Substitutions in a minibinder against an ArsR family transcriptional regulator

Target, a bacterial ArsR family transcriptional regulator: MDYLTENQYSEGNWKEELAILTKALGHPHRVSIIKFLSQRDQKDKCMCKDIVEVLPIAQSTVSQHLKILKESGWIIGEIDGPKVCYCLRDGIIEHYKMLISRL

Starting minibinder: GDVSDADIDYYLRQMRRLYPKIGPDEGRRFFRASLARHRALDNAPNVEDDAIDAFSRDLHAYFRRVLGPDASDADVLRAVKRFSRAFDALQ

Structure prediction before any mutation:
Amino acid sequence: MDYLTENQYSEGNWKEELAILTKALGHPHRVSIIKFLSQRDQKDKCMCKDIVEVLPIAQSTVSQHLKILKESGWIIGEIDGPKVCYCLRDGIIEHYKMLISRL
Amino acid sequence: GDVSDADIDYYLRQMRRLYPKIGPDEGRRFFRASLARHRALDNAPNVEDDAIDAFSRDLHAYFRRVLGPDASDADVLRAVKRFSRAFDALQ
């Protein structure tokens, strides 16, 4: 196997994932959103519209923060009937901890 | 685009019942400007934290003025949240 190809895949994949996730987490309101979602029971990992009621941030900025978190892969958006819900991506916190451990 | 003056006036009336210091003309201008900023941020291909933070600060500053110096931070935040719900309804 080509040494350069294998190294580029290994170094590029985990470093790029770490950079994307870290940049998305680099705002206190987004940390608060992730913390809130992480503390819910397995059955309640998703949040439908309730996130704006319980967070100390304006609803107009919550939608922008959620977009950033979704595009980075921290959360997923799901349609639940007429509502849109946001959930932590399964295993994402443990995955992020693992990426950090490679530093 | 899709937002009429009647739609804005409906939500402004609801807000003015709760916060009577909001002037009718000044409040309409602020609501329309805030909706345009919200849509611009939603449509941006690269949402910047500085733009998000500036919008949030401007919303809080407006309602700090409306509620006056004795209002708690929680009261200001509640007013901002109530005002911002109209953006979802008008999407």
């Amino acid at each position: 196997m080509d040494y350069l190809t294998e190294n580029q895949y290994s170094e590029g994949n985990w470093k790029e994932e770490l950079a994307i996730l870290t940049k998305a987490l680099g705002h206190p309101h987004r940390v608060s959103i992730i913390k809130f979602l992480s503390q819910r029971d397995q059955k309640d990992k998703c949040m439908c519209k309730d996130i704006v009621e319980v967070l100390p941030i304006a609803q107009s900025t919550v939608s922008q923060h959620l977009k950033i978190l979704k595009e980075s892969g921290w959360i997923i958006g799901e349609i639940d009937g007429p509502k849109v819900c946001y959930c932590l991506r399964d295993g994402i916190i443990e995955h992020y901890k693992m990426l950090i451990s490679r530093l | 685009g899709d937002v009429s003056d009647a739609d804005i006036d409906y939500y402004l009336r609801q807000m003015r019942r709760l916060y009577p210091k909001i002037g009718p003309d000044e409040g309409r201008r602020f609501f329309r400007a805030s909706l345009a900023r919200h849509r611009a941020l939603d449509n941006a291909p690269n949402v910047e934290d500085d733009a998000i933070d500036a919008f949030s600060r401007d919303l809080h500053a407006y309602f700090r003025r409306v509620l006056g110096p004795d209002a708690s931070d929680a009261d200001v935040l509640r007013a901002v949240k109530r005002f911002s719900r109209a953006f979802d309804a008008l999407q």

All structures and binding effects described here were computed, not measured.

1. F55M replaced a phenylalanine in binder helix 3 that rested against the target's Ser60. Predicted binding was essentially unchanged, and the starting design remained the current lead. The methionine only grazed that serine, suggesting that the aromatic ring had contributed little.

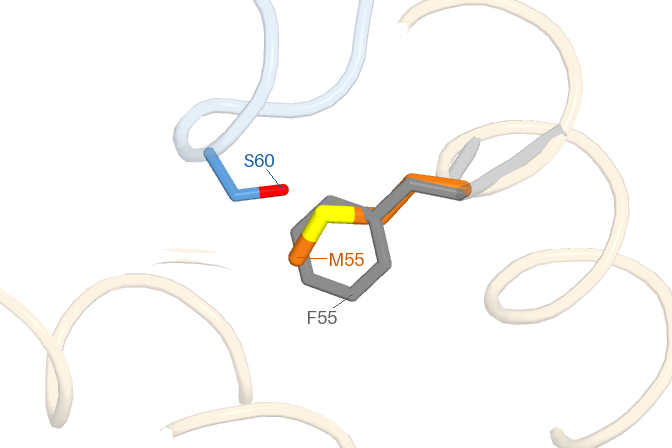
F55M beside target Ser60, with the old side chain in gray, the new one in orange and the target in blue. Only one of the repeated predictions is pictured each time, with dashes for its possible hydrogen bonds; the description keeps to bonds found in a majority of the models.

2. D88V changed a helix 4 aspartate that had no persistent contact with the target. The variant was neither a better nor a poorer predicted binder and was set aside. The valine reached the target's Gln59, but a small hydrophobic group against this polar residue apparently offered no net gain.

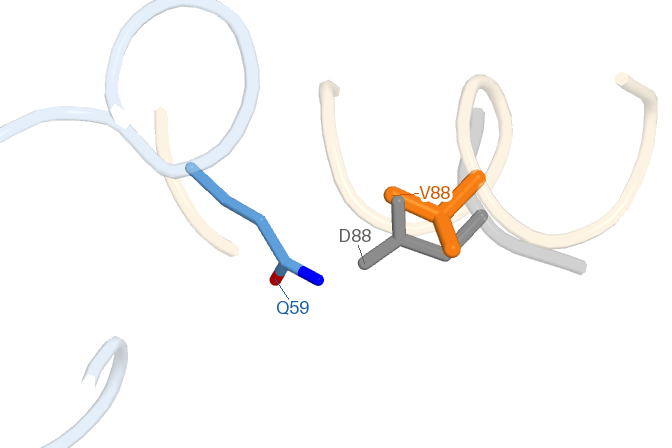
D88V with target Gln59.

3. D53A/L59D/R85V altered binder Asp53, hydrogen-bonded to target His27; Leu59, which brushed target Ser60; and Arg85, in a salt bridge with target Glu53. Predicted binding was much weaker, and the variant could not be placed reliably on the target. Lost polar contacts, or a new charge that unsettled helix 3, could have been responsible.

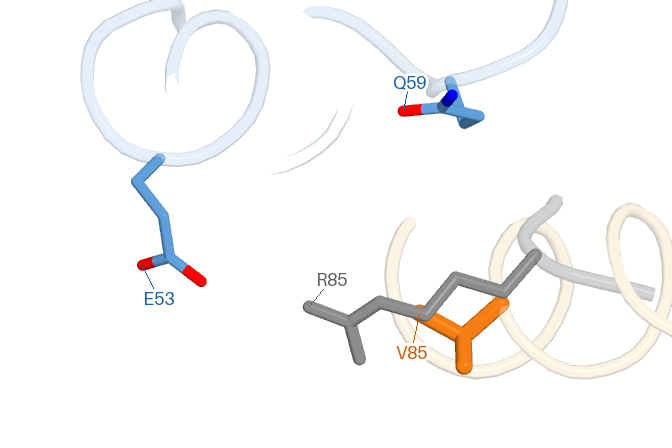
R85V with target Glu53 and Gln59.

4. D49S removed a helix 3 carboxylate that lay against the target's His27 and formed a salt bridge with its Arg30. The substitution was predicted to diminish binding. No dependable binding orientation emerged, so the charge pair probably helped anchor the helix in a way that a short, neutral serine could not.

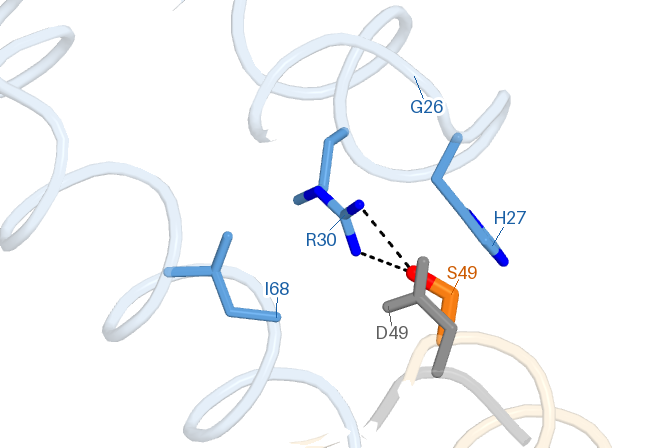
D49S with target Gly26, His27, Arg30 and Ile68.

5. D42M/Q91A replaced Asp42 in binder helix 2, which had a hydrogen bond to target Gln64 and a backbone hydrogen bond with target Lys67, and the terminal Gln91, which had no steady partner. This was a better predicted binder and became the current lead. Met42 lay across the target's Ser63, Gln64 and Lys67, and binder Asp88 gained a hydrogen bond to that serine. Since Ala91 stayed out of the interface, methionine fitting against the aliphatic parts of these side chains is a plausible explanation, though neither substitution was tested alone.

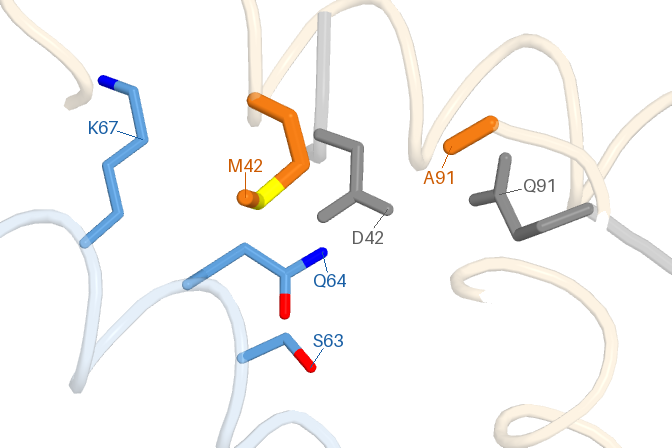
D42M/Q91A with target Ser63, Gln64 and Lys67.

6. L41H/L59P exchanged the helix 2 leucine leaning on target Gln64 and the helix 3 leucine skimming target Ser60. Predicted binding became far weaker, with no trustworthy model of the complex. Proline may have disrupted the helix, and both variants that replaced binder Leu59 fared badly, hinting at a structural role. Each, however, carried other substitutions.

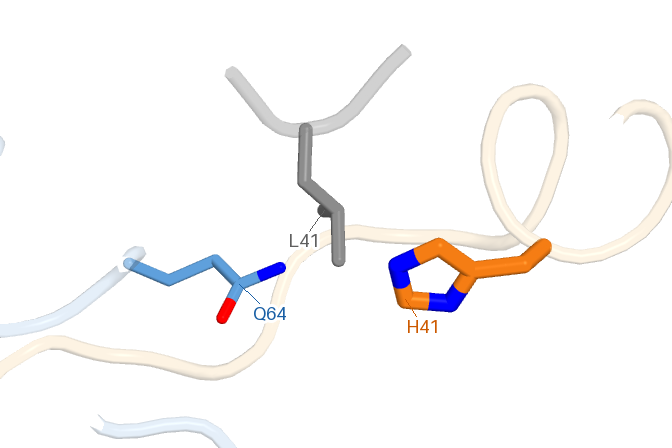
L41H with target Gln64, the variant superimposed on the earlier design's pose.

7. S56E lengthened a helix 3 residue that was hydrogen-bonded to the target's Gln59. It was predicted to boost binding greatly and was carried forward. The glutamate settled against target Ile57, Ala58 and Thr61, hydrogen-bonding to Thr61 and the Ala58 backbone. Binder His38 also gained contact with target Ser60, while binder Leu77 shifted from target Ala58 to Pro56 and Ile57. The longer side chain probably brought a good acceptor to hydrogen-bond donors that serine could not reach.

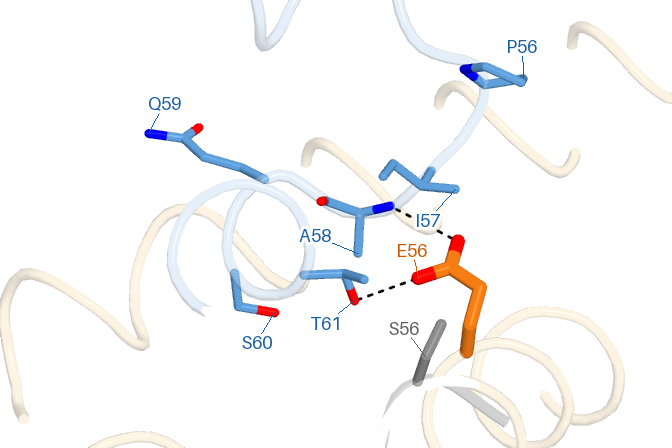
S56E with target Pro56 through Thr61.

8. E56S/K81Y/F87L took that glutamate away from target Ile57, Ala58 and Thr61. It also replaced binder Lys81, hydrogen-bonded to the target backbone at Val52, Leu55 and Ile57, and binder Phe87, which met target Ser60. The result was a much poorer predicted binder. Ser56 bonded to target Ser60, Tyr81 lay against target Val52 and Gln59 without the backbone bonds, and Leu87 lost steady contact. Reversing S56E probably explained much of the drop, leaving the cost of the others uncertain.

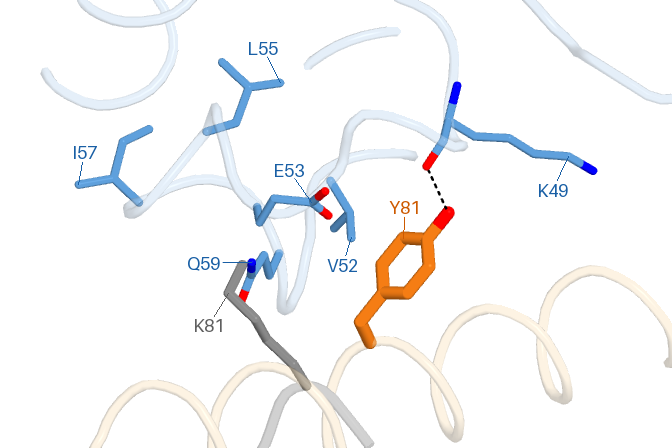
K81Y with target Lys49, Val52, Glu53, Leu55, Ile57 and Gln59.

9. N43D put a negative charge at a helix 2 position in glancing contact with target Lys67. Predicted binding stayed about level, and the current lead was kept. The aspartate remained just as peripheral, apparently too poorly placed for a useful salt bridge.

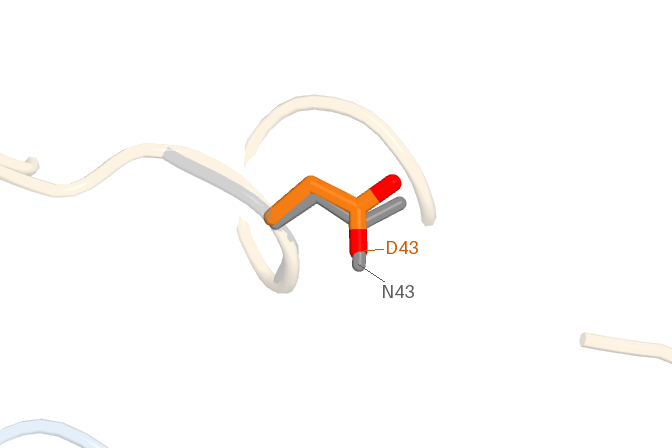
N43D, with no target residue near enough to be drawn.

10. E48D/F55Q/R85A changed binder Glu48, a loop residue with no steady partner; Phe55, by now only brushing target Ser60 and Gln64; and Arg85, now resting on target Gln59. Predicted binding was stronger, making this the current lead. Gln55 hydrogen-bonded to target Thr61 and Gln64, Asp48 remained unengaged, and Ala85 scarcely reached target Gln59. Binder Leu41 gained a backbone hydrogen bond with target Lys67, and binder Val47 met target Lys23. An amide may suit this polar patch better than a phenyl ring, but the gain could not be assigned to any one substitution.

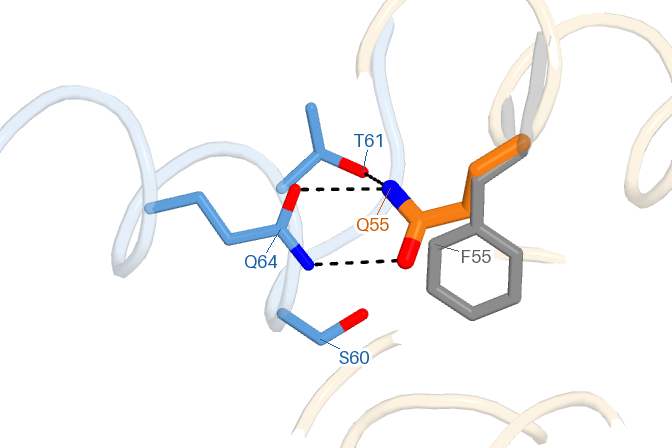
F55Q with target Ser60, Thr61 and Gln64.

11. H38Y/L77T replaced binder His38, which contacted target Ser60 and hydrogen-bonded to Gln64, and binder Leu77, which covered target Pro56 and Ile57. The pair was predicted to diminish binding. Tyr38 touched both of the histidine's partners without the hydrogen bond, Thr77 kept only the proline, and binder Leu41 lost its hold on target Gln64 and Lys67. A bulkier ring displacing helix 2, or reduced hydrophobic cover of the target loop, may have outweighed the contacts gained elsewhere.

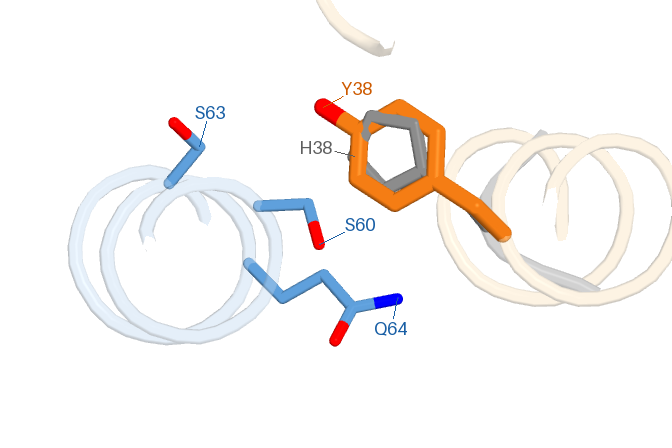
H38Y with target Ser60, Ser63 and Gln64.

12. I52H put an imidazole in place of the helix 3 isoleucine seated against target His65. Predicted binding was far weaker. The histidine contacted target Gln64, His65 and Ile68 and even hydrogen-bonded to the glutamine, but binder Gln55 lost its hydrogen bond to target Thr61, and binder Glu56 its close fit against that threonine. The polar ring probably fitted this site poorly and disturbed its neighbours.

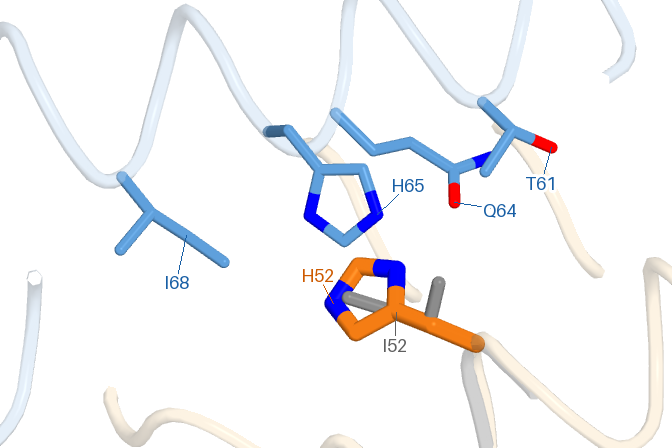
I52H with target Thr61, Gln64, His65 and Ile68.

13. H38T/D53Y/A85E altered binder His38, the partner of target Ser60 and Gln64; Asp53, hydrogen-bonded to target His27; and Ala85, at the fringe of target Gln59. This variant was a far poorer predicted binder. Tyr53 still bonded to the target histidine and Glu85 met target Gln59, but Thr38 hardly reached its partners. Contacts with target Thr61 again eroded, and binder Leu41 lost its backbone bond. Shortening residue 38 may have contributed, although its effect was not isolated.

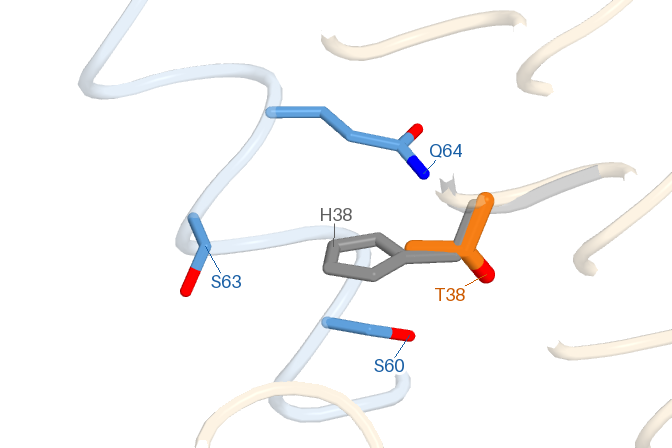
H38T with target Ser60, Ser63 and Gln64.

14. A44W/K81N/S84H replaced binder Ala44, a loop residue with a backbone hydrogen bond to target Lys67, along with Lys81 and Ser84 in helix 4. The lysine bonded to the target backbone at Glu53, Leu55 and Ile57, and the serine at Gln59. Together they were predicted to diminish binding sharply. Trp44 only skimmed target Lys67, Asn81 bonded to the target's Gln59 backbone, His84 bonded to target Ser60, and helix 2 lost contacts. Asparagine probably lacked the reach and charge to engage the carbonyls that lysine had held, and the larger rings may have added strain.

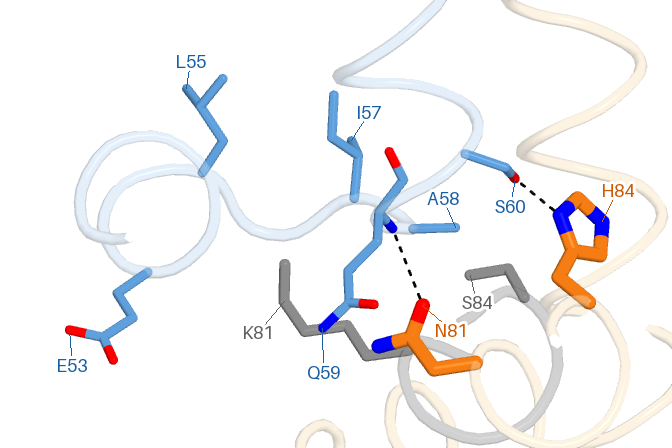
K81N/S84H with target Glu53, Leu55 and Ile57 through Ser60.

15. L41Y/V80L/D88L changed binder Leu41, which leaned on target Gln64 and had a backbone bond with Lys67; Val80, against target Ala58; and Asp88, hydrogen-bonded to target Ser63. Predicted binding was weaker. Tyr41 and Leu80 kept their packing partners and Leu88 met target Gln59 and Ser60, but those hydrogen bonds disappeared, and binder Val47 left target Lys23 and Ile68. These losses seemingly outweighed new contacts from binder Ser84.

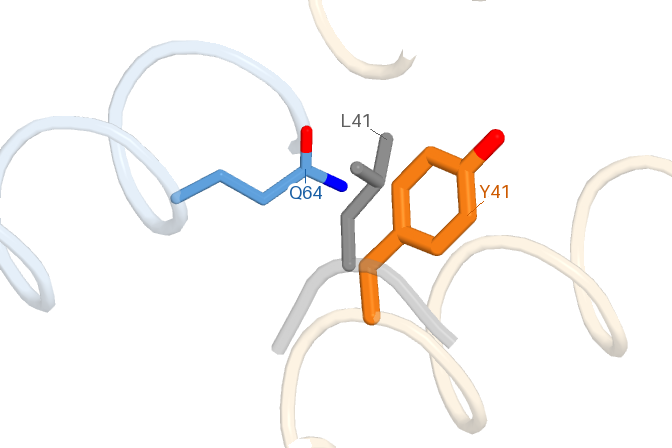
L41Y with target Gln64.

16. Q55N shortened the binder side chain that hydrogen-bonded to target Thr61 and Gln64. Predicted binding was little different, and the current lead stood. Asn55 had no lasting target contact, which suggests that the glutamine's hydrogen bonds were worth little on balance and cautions against crediting them for variant 10.

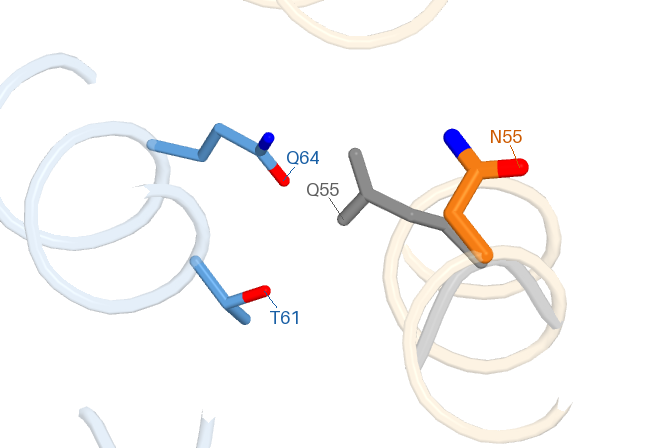
Q55N with target Thr61 and Gln64.

17. L41E/M42Q/Q55N combined that shortening with polar replacements for binder Leu41, which engaged target Gln64 and Lys67, and binder Met42, which spanned those residues and Ser63. A poorer predicted binder resulted. Glu41 and Gln42 made only backbone hydrogen bonds, with target Gln64 and Lys67 respectively, Asn55 was again unengaged, and binder His38 and Ala44 lost their hydrogen bonds. Because Q55N alone had been neutral, lost hydrophobic packing from helix 2 was the likelier cause.

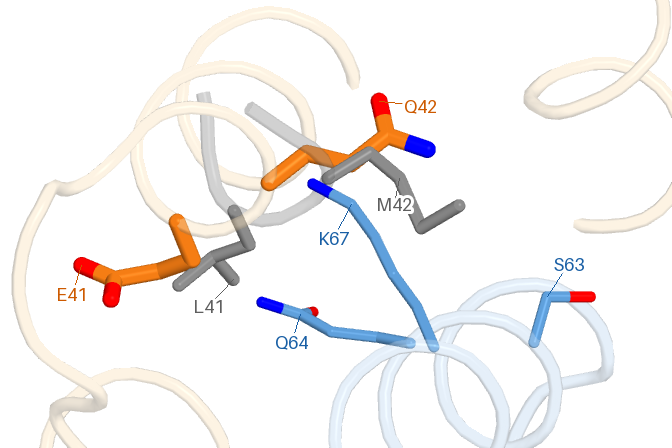
L41E/M42Q with target Ser63, Gln64 and Lys67.

18. Q55F/E56S restored the starting residues in place of binder Gln55, bonded to target Thr61 and Gln64, and binder Glu56, bonded to target Thr61 and the Ala58 backbone. Predicted binding was much weaker. Phe55 merely grazed target Gln64, as Ser56 did target Thr61, and binder Leu77 and Lys81 both let go of target Ile57. Given variants 7 and 16, losing the glutamate probably mattered most.

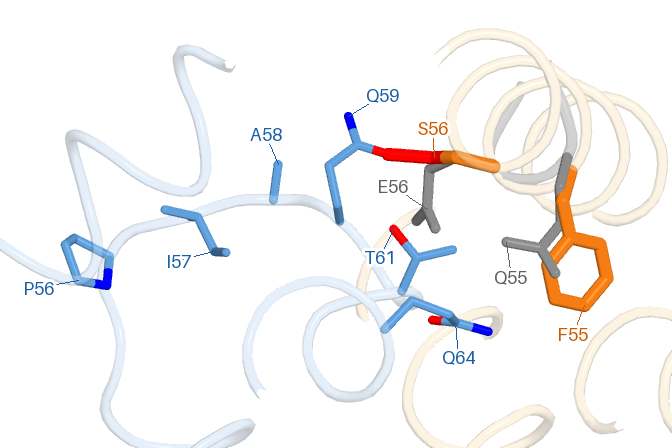
Q55F/E56S with target Pro56 through Gln59, Thr61 and Gln64.

The best design overall was variant 10, which differed from the start by D42M/E48D/F55Q/S56E/R85A/Q91A. Its predicted binding was far stronger than the starting design's, and its interface was modelled with confidence.

Final minibinder: GDVSDADIDYYLRQMRRLYPKIGPDEGRRFFRASLARHRALMNAPNVDDDAIDAQERDLHAYFRRVLGPDASDADVLRAVKRFSAAFDALA

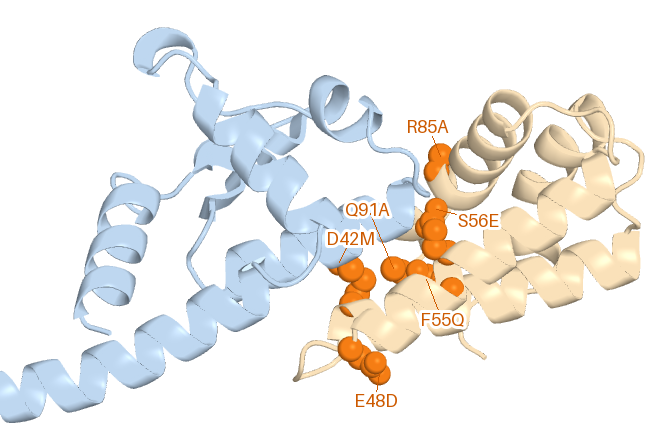
The whole final complex, with the target in pale blue, the binder in pale orange and the side chains that differ from the start as orange spheres.

Against this target, the predictions most clearly favored three residues in binder helix 3, each supported by a single substitution: a glutamate at 56 to reach the target's Ala58 backbone and Thr61, an aspartate at 49 to pair with its Arg30, and an aliphatic isoleucine at 52 against its His65. Serine at 49 or 56 and histidine at 52 were disfavored.

The remaining preferences came from combined substitutions and are less certain. In binder helix 2, the predictions favored nonaromatic hydrophobic side chains at 41 and 42, along target Ser63, Gln64 and Lys67, with histidine at 38 and a small residue at loop position 44. In helix 4, they favored leucine at 77 over target Pro56 and Ile57, a long, positive lysine at 81 for the nearby backbone carbonyls, and small polar residues at 84 and 88, although valine alone at 88 was tolerated.

Binder positions 43 and 55 also accepted some change. By contrast, variants that put aspartate or proline at 59, or larger aromatic rings at the interface, were all poorer predicted binders. Added contacts generally did not help when they came at the expense of the existing fit around the target's Ile57, Thr61 and Lys67.